Interviewer: The target is the copper chaperone PCu(A)C from Tranquillimonas rosea, possibly just one domain of it.

Target sequence: MKRIIALAAALLLPMAATAQDGDHVSESNGVRVMHAWTHATDTDSARVYFEIENGSDQIVSLQALDASVGIDVALKAAPLDANSSEPVGLPELPIAPNNTATLEPEGMFMQITGLDEPLSAGDRFEMQVEILPFEPLTLEVAIEEKDAAGHSHADHTQ

Starting minibinder: MSEYVRKIRERLAFRARYNGEEKYILYVETEGGERFYFIFVDNPPSLEEMTEEEVLELIEEALQ

A model of the two together, with the target as the first chain:
């Protein structure tokens, strides 16, 4: 009768189809940070969000790295009793092999204070994080609009 | 002789998202400087209301 040849072209190409260089993916020693972003701000303080995947065979400790950007960086989390509580500072977040942790507005984030200049939407900046036992990882952070709910990445290939 | 009986210096309860799933974490630091992370699924007990003895029991089990 008829032969149906479905060409499932990998149109859902993740990053493998030559993702834009420097576009929010940083990797070292099998540890990947993806989709790093923050809100634009006129203050000297910002909260950075990202996904971090531990593709290594070791437990990785994610930590803030002071003086990597601005004056101070701290890893923070919303406490369980969040009715009116302030975020709490954490010394680290352990990430088991083959796990991905998510830093997001309602959860955990890197808190920067002492920014040298305002953050303008559409710009980017670099920062570092500790990923012990490996060397620090440099991230490229996208600055989104003040009211953004997340990082925009509707652009495919090219 | 130093004491070998653990005492809790600090504990923090917080949420972290792993593999898209929300987990509940109890961070515990002893007066000896030991640090422990206990990870619970979506319906944890009230981590902030655990007694010190219950926390010490978690630590004992983790060191087995």
């Amino acid at each position: 009768m008829k032969r149906i040849i479905a060409l499932a072209a990998a149109l859902l190409l993740p990053m493998a189809a030559t993702a834009q260089d420097g576009d929010h993916v940083s990797e070292s020693n099998g540890v990947r940070v993806m989709h790093a972003w923050t809100h634009a701000t006129d203050t000297d303080s910002a909260r950075v969000y990202f996904e971090i995947e531990n593709g290594s065979d070791q437990i990785v400790s994610l930590q803030a790295l002071d003086a990597s950007v601005g004056i101070d960086v701290a890893l923070k989390a919303a406490p369980l009793d969040a009715n009116s509580s302030e975020p709490v500072g954490l010394p680290e977040l352990p990430i088991a092999p083959n796990n991905t942790a998510t830093l997001e507005p309602e959860g955990m984030f890197m808190q920067i204070t002492g920014l040298d200049e305002p953050l303008s939407a559409g710009d980017r900046f670099e920062m570092q994080v500790e990923i012990l036992p490996f060397e620090p990882l440099t991230l490229e952070v996208a600055i989104e609009e003040k009211d953004a709910a997340g990082h925009s990445h509707a652009d495919h290939t090219q | 002789m130093s004491e070998y009986v653990r005492k809790i210096r600090e504990r923090l309860a917080f949420r972290a998202r792993y593999n898209g799933e929300e987990k509940y974490i109890l961070y515990v630091e002893t007066e000896g400087g030991e640090r422990f992370y206990f990870i619970f699924v979506d319906n944890p007990p009230s981590l902030e209301e655990m007694t010190e003895e219950e926390v010490l029991e978690l630590i004992e089990e983790a060191l087995q």

Designer: All structures and outcomes here come from computation, and none reflects a measured affinity.

Interviewer: What does Y37F do, in the binder's third strand?

Designer: It is predicted to be beneficial and becomes the current lead. Removing the hydroxyl costs a hydrogen bond to target E92, but the ring still rests against E92 and P94, and binder F14 gains contact with target L93. The ring's packing seems to matter more than that bond.

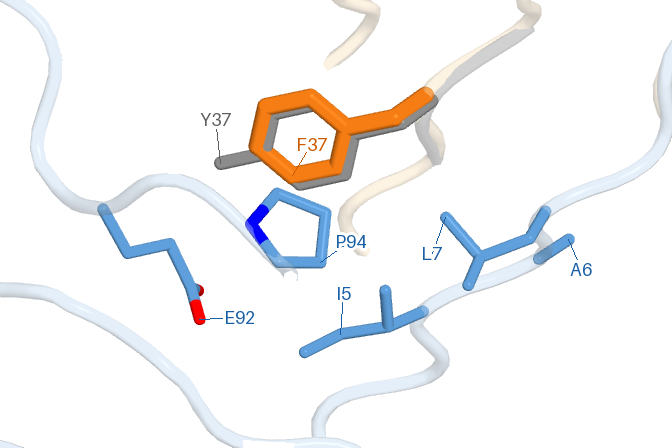
Y37F near target E92 and P94, with the old side chain gray, the new one orange and target residues blue. In every panel, a dashed line is a polar contact in that particular model; the text follows the consensus of the predictions, so the two can differ.

Interviewer: What about Y27I with F38Y?

Designer: Predicted binding is sharply reduced. In the second strand, Y27 covers target L90 and P91, whereas isoleucine only grazes L90. Y38 reaches target P94, but the binder shifts and its F37 loses target E92. Losing the ring at 27 may contribute, though the mutations are not separated.

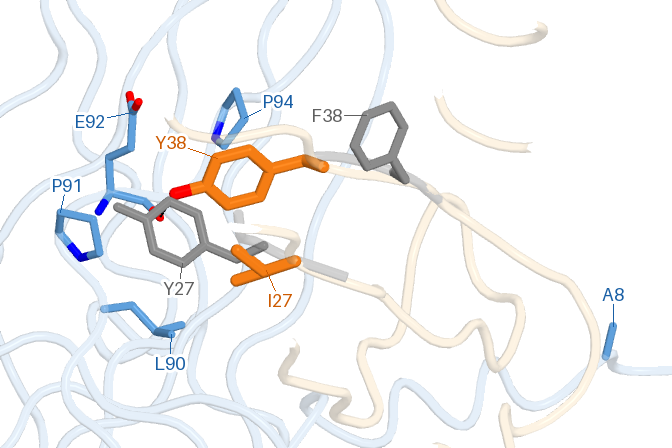
F38Y and Y27I with target L90, P91, E92 and P94.

Interviewer: And F14W with F38V?

Designer: The modelled interface deteriorates badly. In the first strand, F14 sits among target A77, L90, L93 and M108, and the bulkier tryptophan keeps all but L93. V38 picks up target P94 as the pose moves, while binder R35 leaves target P91. Either mutation could be responsible.

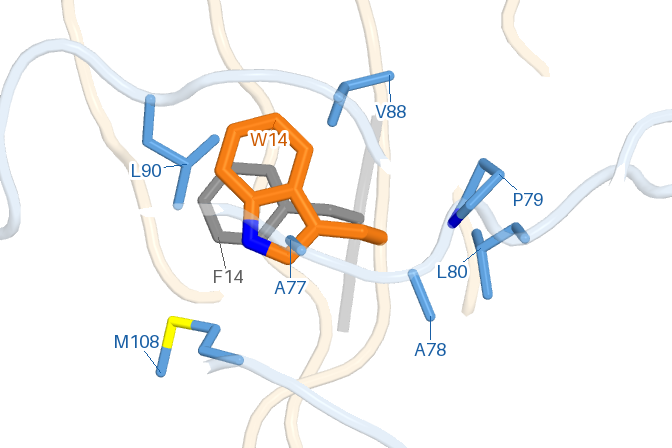
F14W among target A77, L90 and M108.

Interviewer: How does R15G fare?

Designer: Predicted binding is essentially unchanged, so the current lead stays. Glycine gives up the arginine's packing against target L80, and binder A13 and F14 lose some contact too. The arginine appears dispensable here.

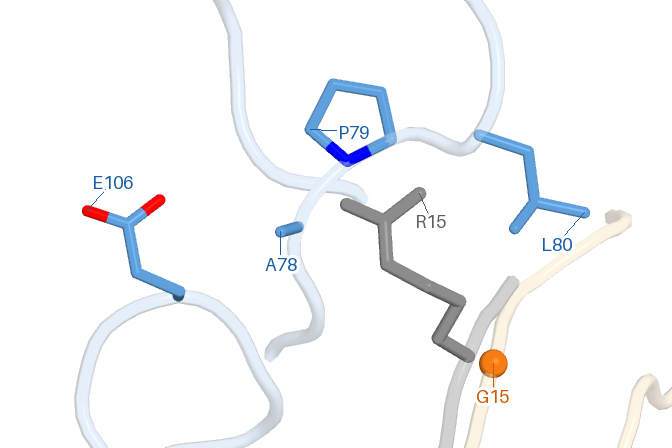
R15G near target P79, L80 and E106.

Interviewer: What happens with Y18I and K23R?

Designer: The modelled interface improves, and both are carried forward. Y18 lies against target L93, I95 and A101 and hydrogen-bonds to the P94 backbone. Isoleucine keeps only A101, while the pose shifts and binder L12 meets target P79. Position 23 has no steady contact either way. The contacts don't readily explain the gain, and neither mutation can take sole credit.

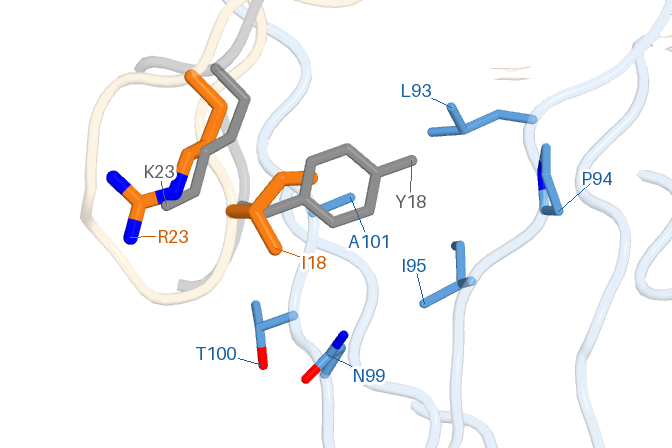
Y18I and K23R with target L93, P94, I95 and A101.

Interviewer: What about Y24K, in the second strand?

Designer: It is predicted to be neutral and is not kept. Lysine lies against target L80 as tyrosine does, so its long hydrocarbon stem can apparently stand in for the ring.

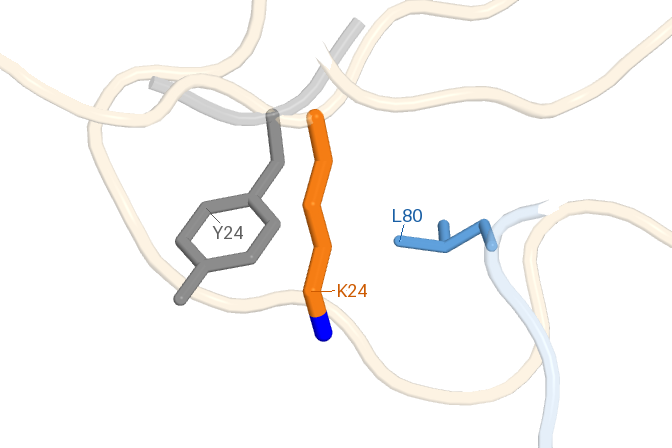
Y24K beside target L80.

Interviewer: And N19F together with F37Y?

Designer: This variant is far less likely to bind, by the model. In the loop after the first strand, N19 hydrogen-bonds to target N99 and T100. Phenylalanine packs against target N98 and N99 but retains only the backbone-to-backbone bond with T100. Y37 bonds to the target's E92 backbone in a shifted pose. Lost polar bonds plausibly hurt, but the variant also reverses an earlier gain.

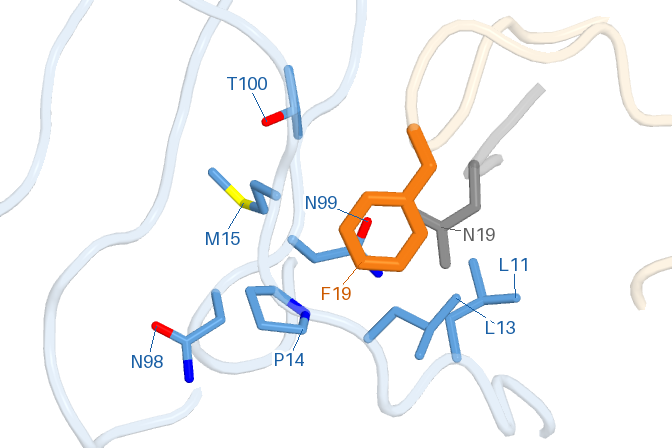
N19F beside target N98, N99 and T100.

Interviewer: What comes of A13R, R15M, R35T and I39V?

Designer: Predicted binding is reduced. R13 keeps alanine's backbone bond and packing with target L80, M15 moves from L80 to target E106, and position 39 stays marginal. Threonine loses R35's salt bridge to target E92 and most of its contact with P91. That is a plausible cause, though not isolated.

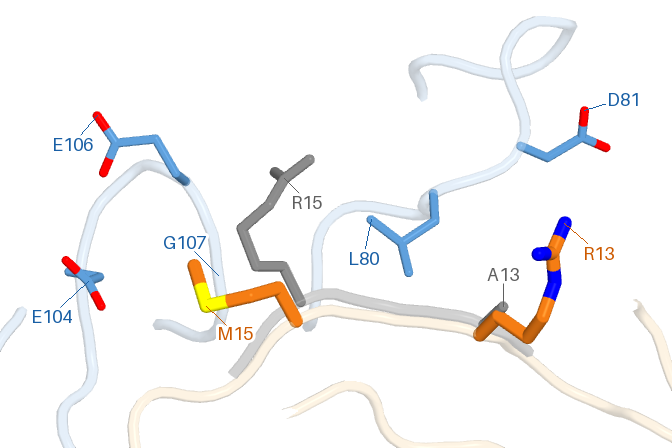
R15M and A13R near target L80 and E106.

Interviewer: How about R17N, G33Y, R35M and F37M?

Designer: Together they are predicted to be strongly deleterious. N17 replaces the salt bridge to target E104 with a hydrogen bond, and M35 loses the one to target E92. M37 touches target L93 and P94 instead of E92 and P94, while position 33 makes no steady contact. The pose shifts, perhaps because neither glutamate keeps its positive partner.

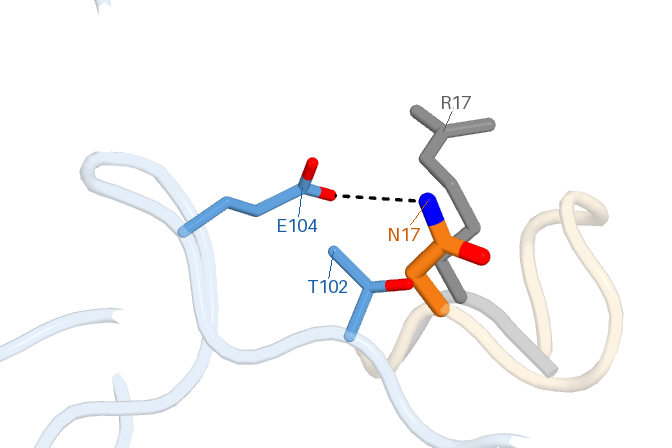
R17N beside target T102 and E104.

Interviewer: What do N19H and F38I do?

Designer: The modelled interface deteriorates markedly. Histidine keeps the backbone pairing with target T100 and bonds to the N98 backbone, but loses asparagine's other bonds to N99 and T100. Position 38 hardly meets the target before or after. Still, each variant replacing F38 scores far lower, so it might support the binder's fold, though it never changes alone.

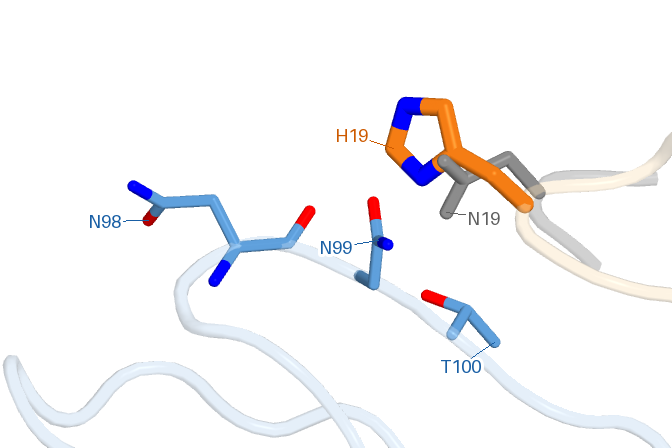
N19H with target N98, N99 and T100.

Interviewer: And I25V, in the second strand?

Designer: Predicted binding stays about the same, so I25 remains. Isoleucine only brushes target L93 and the shorter valine makes no steady contact, so there seems little to lose.

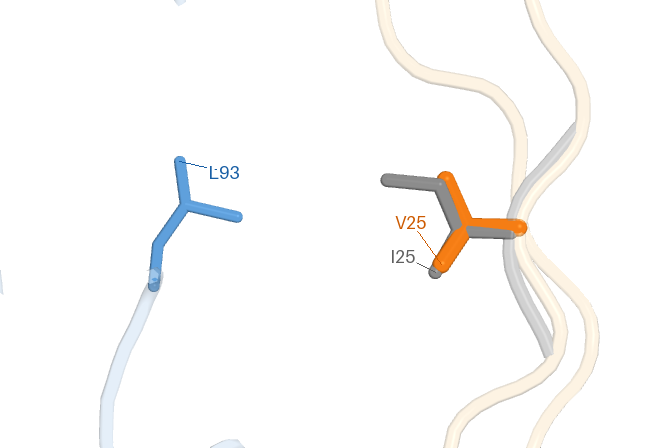
I25V near target L93.

Interviewer: What about R17L with F37M?

Designer: The pair is predicted to be deleterious. Leucine preserves the backbone bond to target T102 and the packing against T102 and E104, but cannot form a salt bridge. M37 holds target P94 and loses E92, and the pose moves. Both R17 replacements come with F37M, so the charge's value remains an inference.

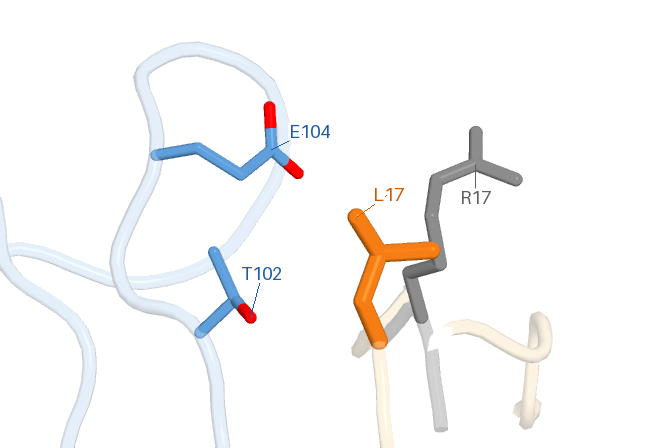
R17L beside target T102 and E104.

Interviewer: What does R35Q do by itself?

Designer: It makes the design less likely to bind, by the model. Glutamine still packs against target P91, but the salt bridge to E92 disappears. As a lone mutation, it gives the clearest evidence that this third-strand position benefits from a positive charge.

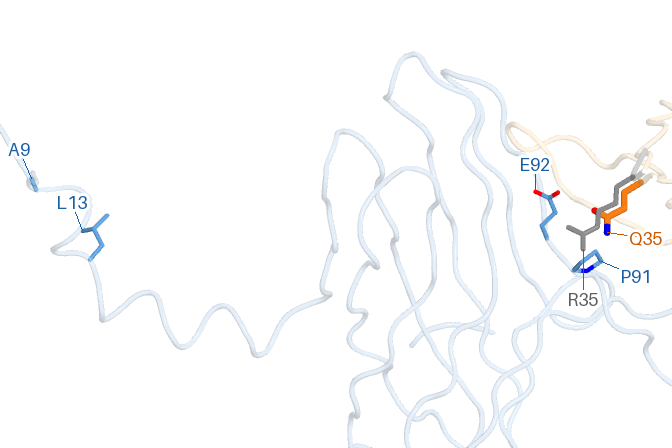
R35Q near target P91 and E92.

Interviewer: And R35Q combined with Y24G, F37L and I39L?

Designer: Predicted binding falls steeply. Besides the missing salt bridge, Q35 now scarcely reaches target P91, G24 loses target L80, and L37 keeps target P94 but not E92. L39 has no steady contact. Several losses probably add up.

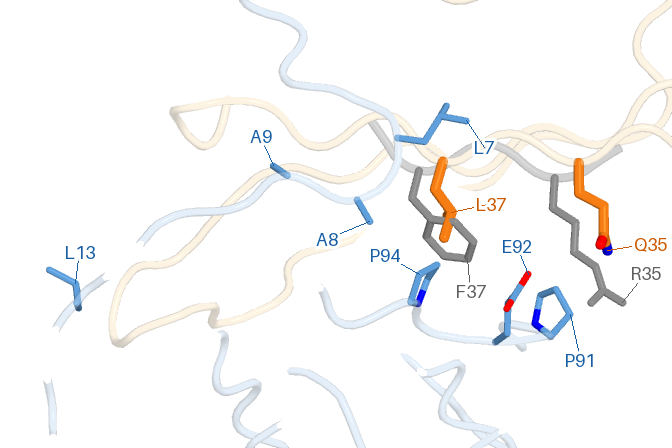
F37L and R35Q with target P91, E92 and P94.

Interviewer: How do R35L and I39D fare?

Designer: The modelled interface deteriorates severely. Leucine keeps target P91 but cannot pair with the charge of E92, and D39 makes no steady contact. The pose shifts, taking binder F14 off target M108. The aspartate might also unsettle the strand, a poor setting for that residue.

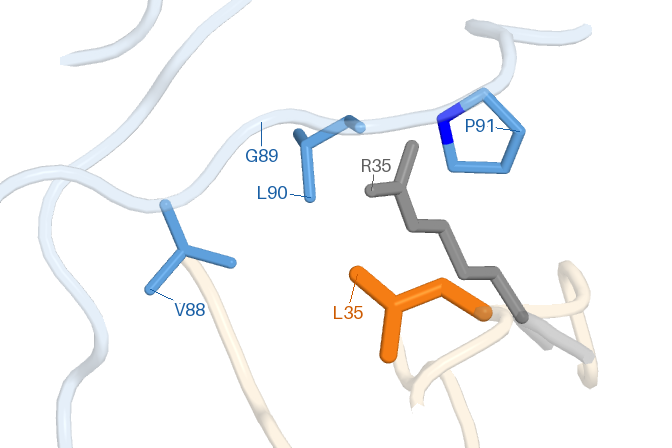
R35L near target L90 and P91.

Interviewer: What about L12V, A16L, Y27F and P44A?

Designer: Predicted binding is improved, and all four join the current lead. A16 only skims target M108, whereas leucine reaches L93, A101 and M108. V12 keeps target V88 and trades P79 for L90, F27 still covers target L90 and P91, and loop position 44 contributes almost no contact. The pose shifts, costing binder A13 its backbone bond to target L80. Filling the hydrophobic patch from position 16 is an attractive explanation, but it is not isolated.

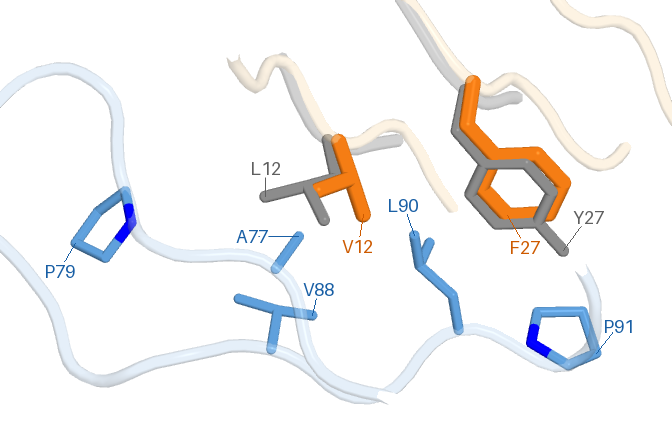
L12V and Y27F with target P79, V88, L90 and P91.

Interviewer: And A13Y with I18T, both in the first strand?

Designer: They are predicted to be deleterious. Tyrosine touches target L80, as alanine already does. I18, which now leans on target N99, becomes a threonine that only grazes T100. The loss of that packing may be the cost.

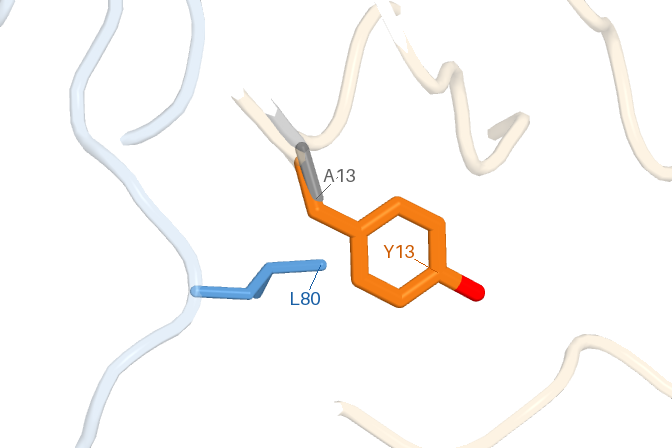
A13Y beside target L80.

Interviewer: What do the loop mutations N43L and E48R do?

Designer: The variant is less likely to bind, by the model. L43 loses a faint contact with target L80, while R48 packs against target D81 without forming a salt bridge. Swapping a negative charge for a positive one near an aspartate looks favorable, so these contacts leave the decline unexplained.

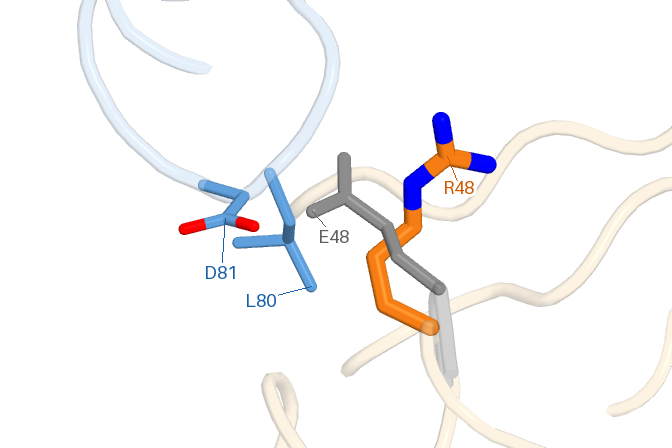
E48R near target L80 and D81.

Interviewer: And R15Y with L16R?

Designer: Predicted binding is greatly reduced. Y15 leaves target L80 for E104 and G107. R16 keeps target L93 and M108 and bonds to the P94 backbone, but loses A101. Since position 15 tolerates glycine, the likelier problem is a charge in the hydrophobic patch, though tyrosine's bulk could contribute.

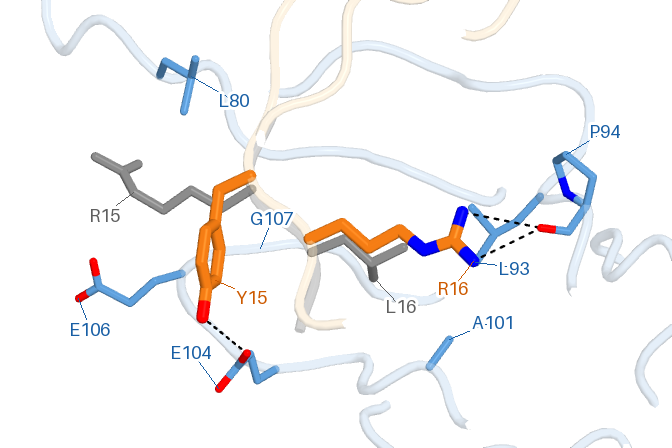
L16R and R15Y with target L93, P94, A101, E104 and G107.

Interviewer: Which design is best overall?

Designer: The one carrying L12V, A16L, Y18I, K23R, Y27F, Y37F and P44A. It is far more likely to bind than the start, by the model, and its interface is predicted with confidence.

Final minibinder: MSEYVRKIRERVAFRLRINGEERYILFVETEGGERFFFIFVDNAPSLEEMTEEEVLELIEEALQ

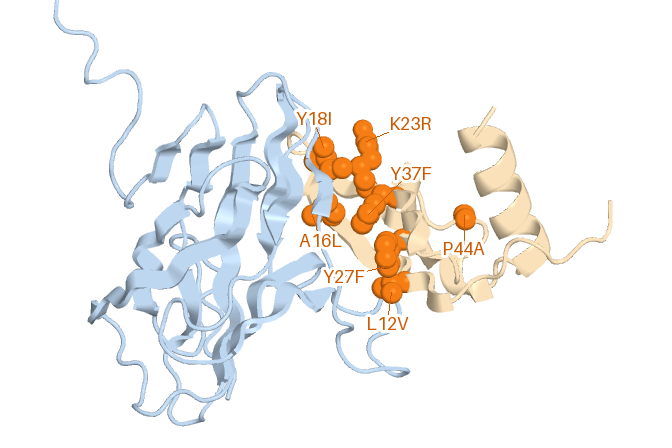
The final complex, with the target pale blue, the binder pale orange and side chains that differ from the start as orange spheres.

Interviewer: What does this target want from a binder?

Designer: The predictions favor a hydrophobic center along the binder's first strand, with V12, F14 and L16 covering target A77, V88, L90, L93, A101 and M108. Phenylalanines at binder 27 and 37 cover the target stretch around P91 and P94, with no apparent need for hydroxyls.

Around that center, they favor R35 opposite target E92 and, less certainly, R17 opposite target E104. Binder R17 and N19 pair their backbones with target T102 and T100, and N19 adds a hydrogen bond to target N99. Binder positions 15, 24 and 25 each tolerate the one substitution tried alone.

They argue against removing the charge at binder 35. On evidence from combined mutations only, they also discourage replacing R17, N19 or F38, removing the rings at 27 and 37, enlarging F14, or putting a charge at 16.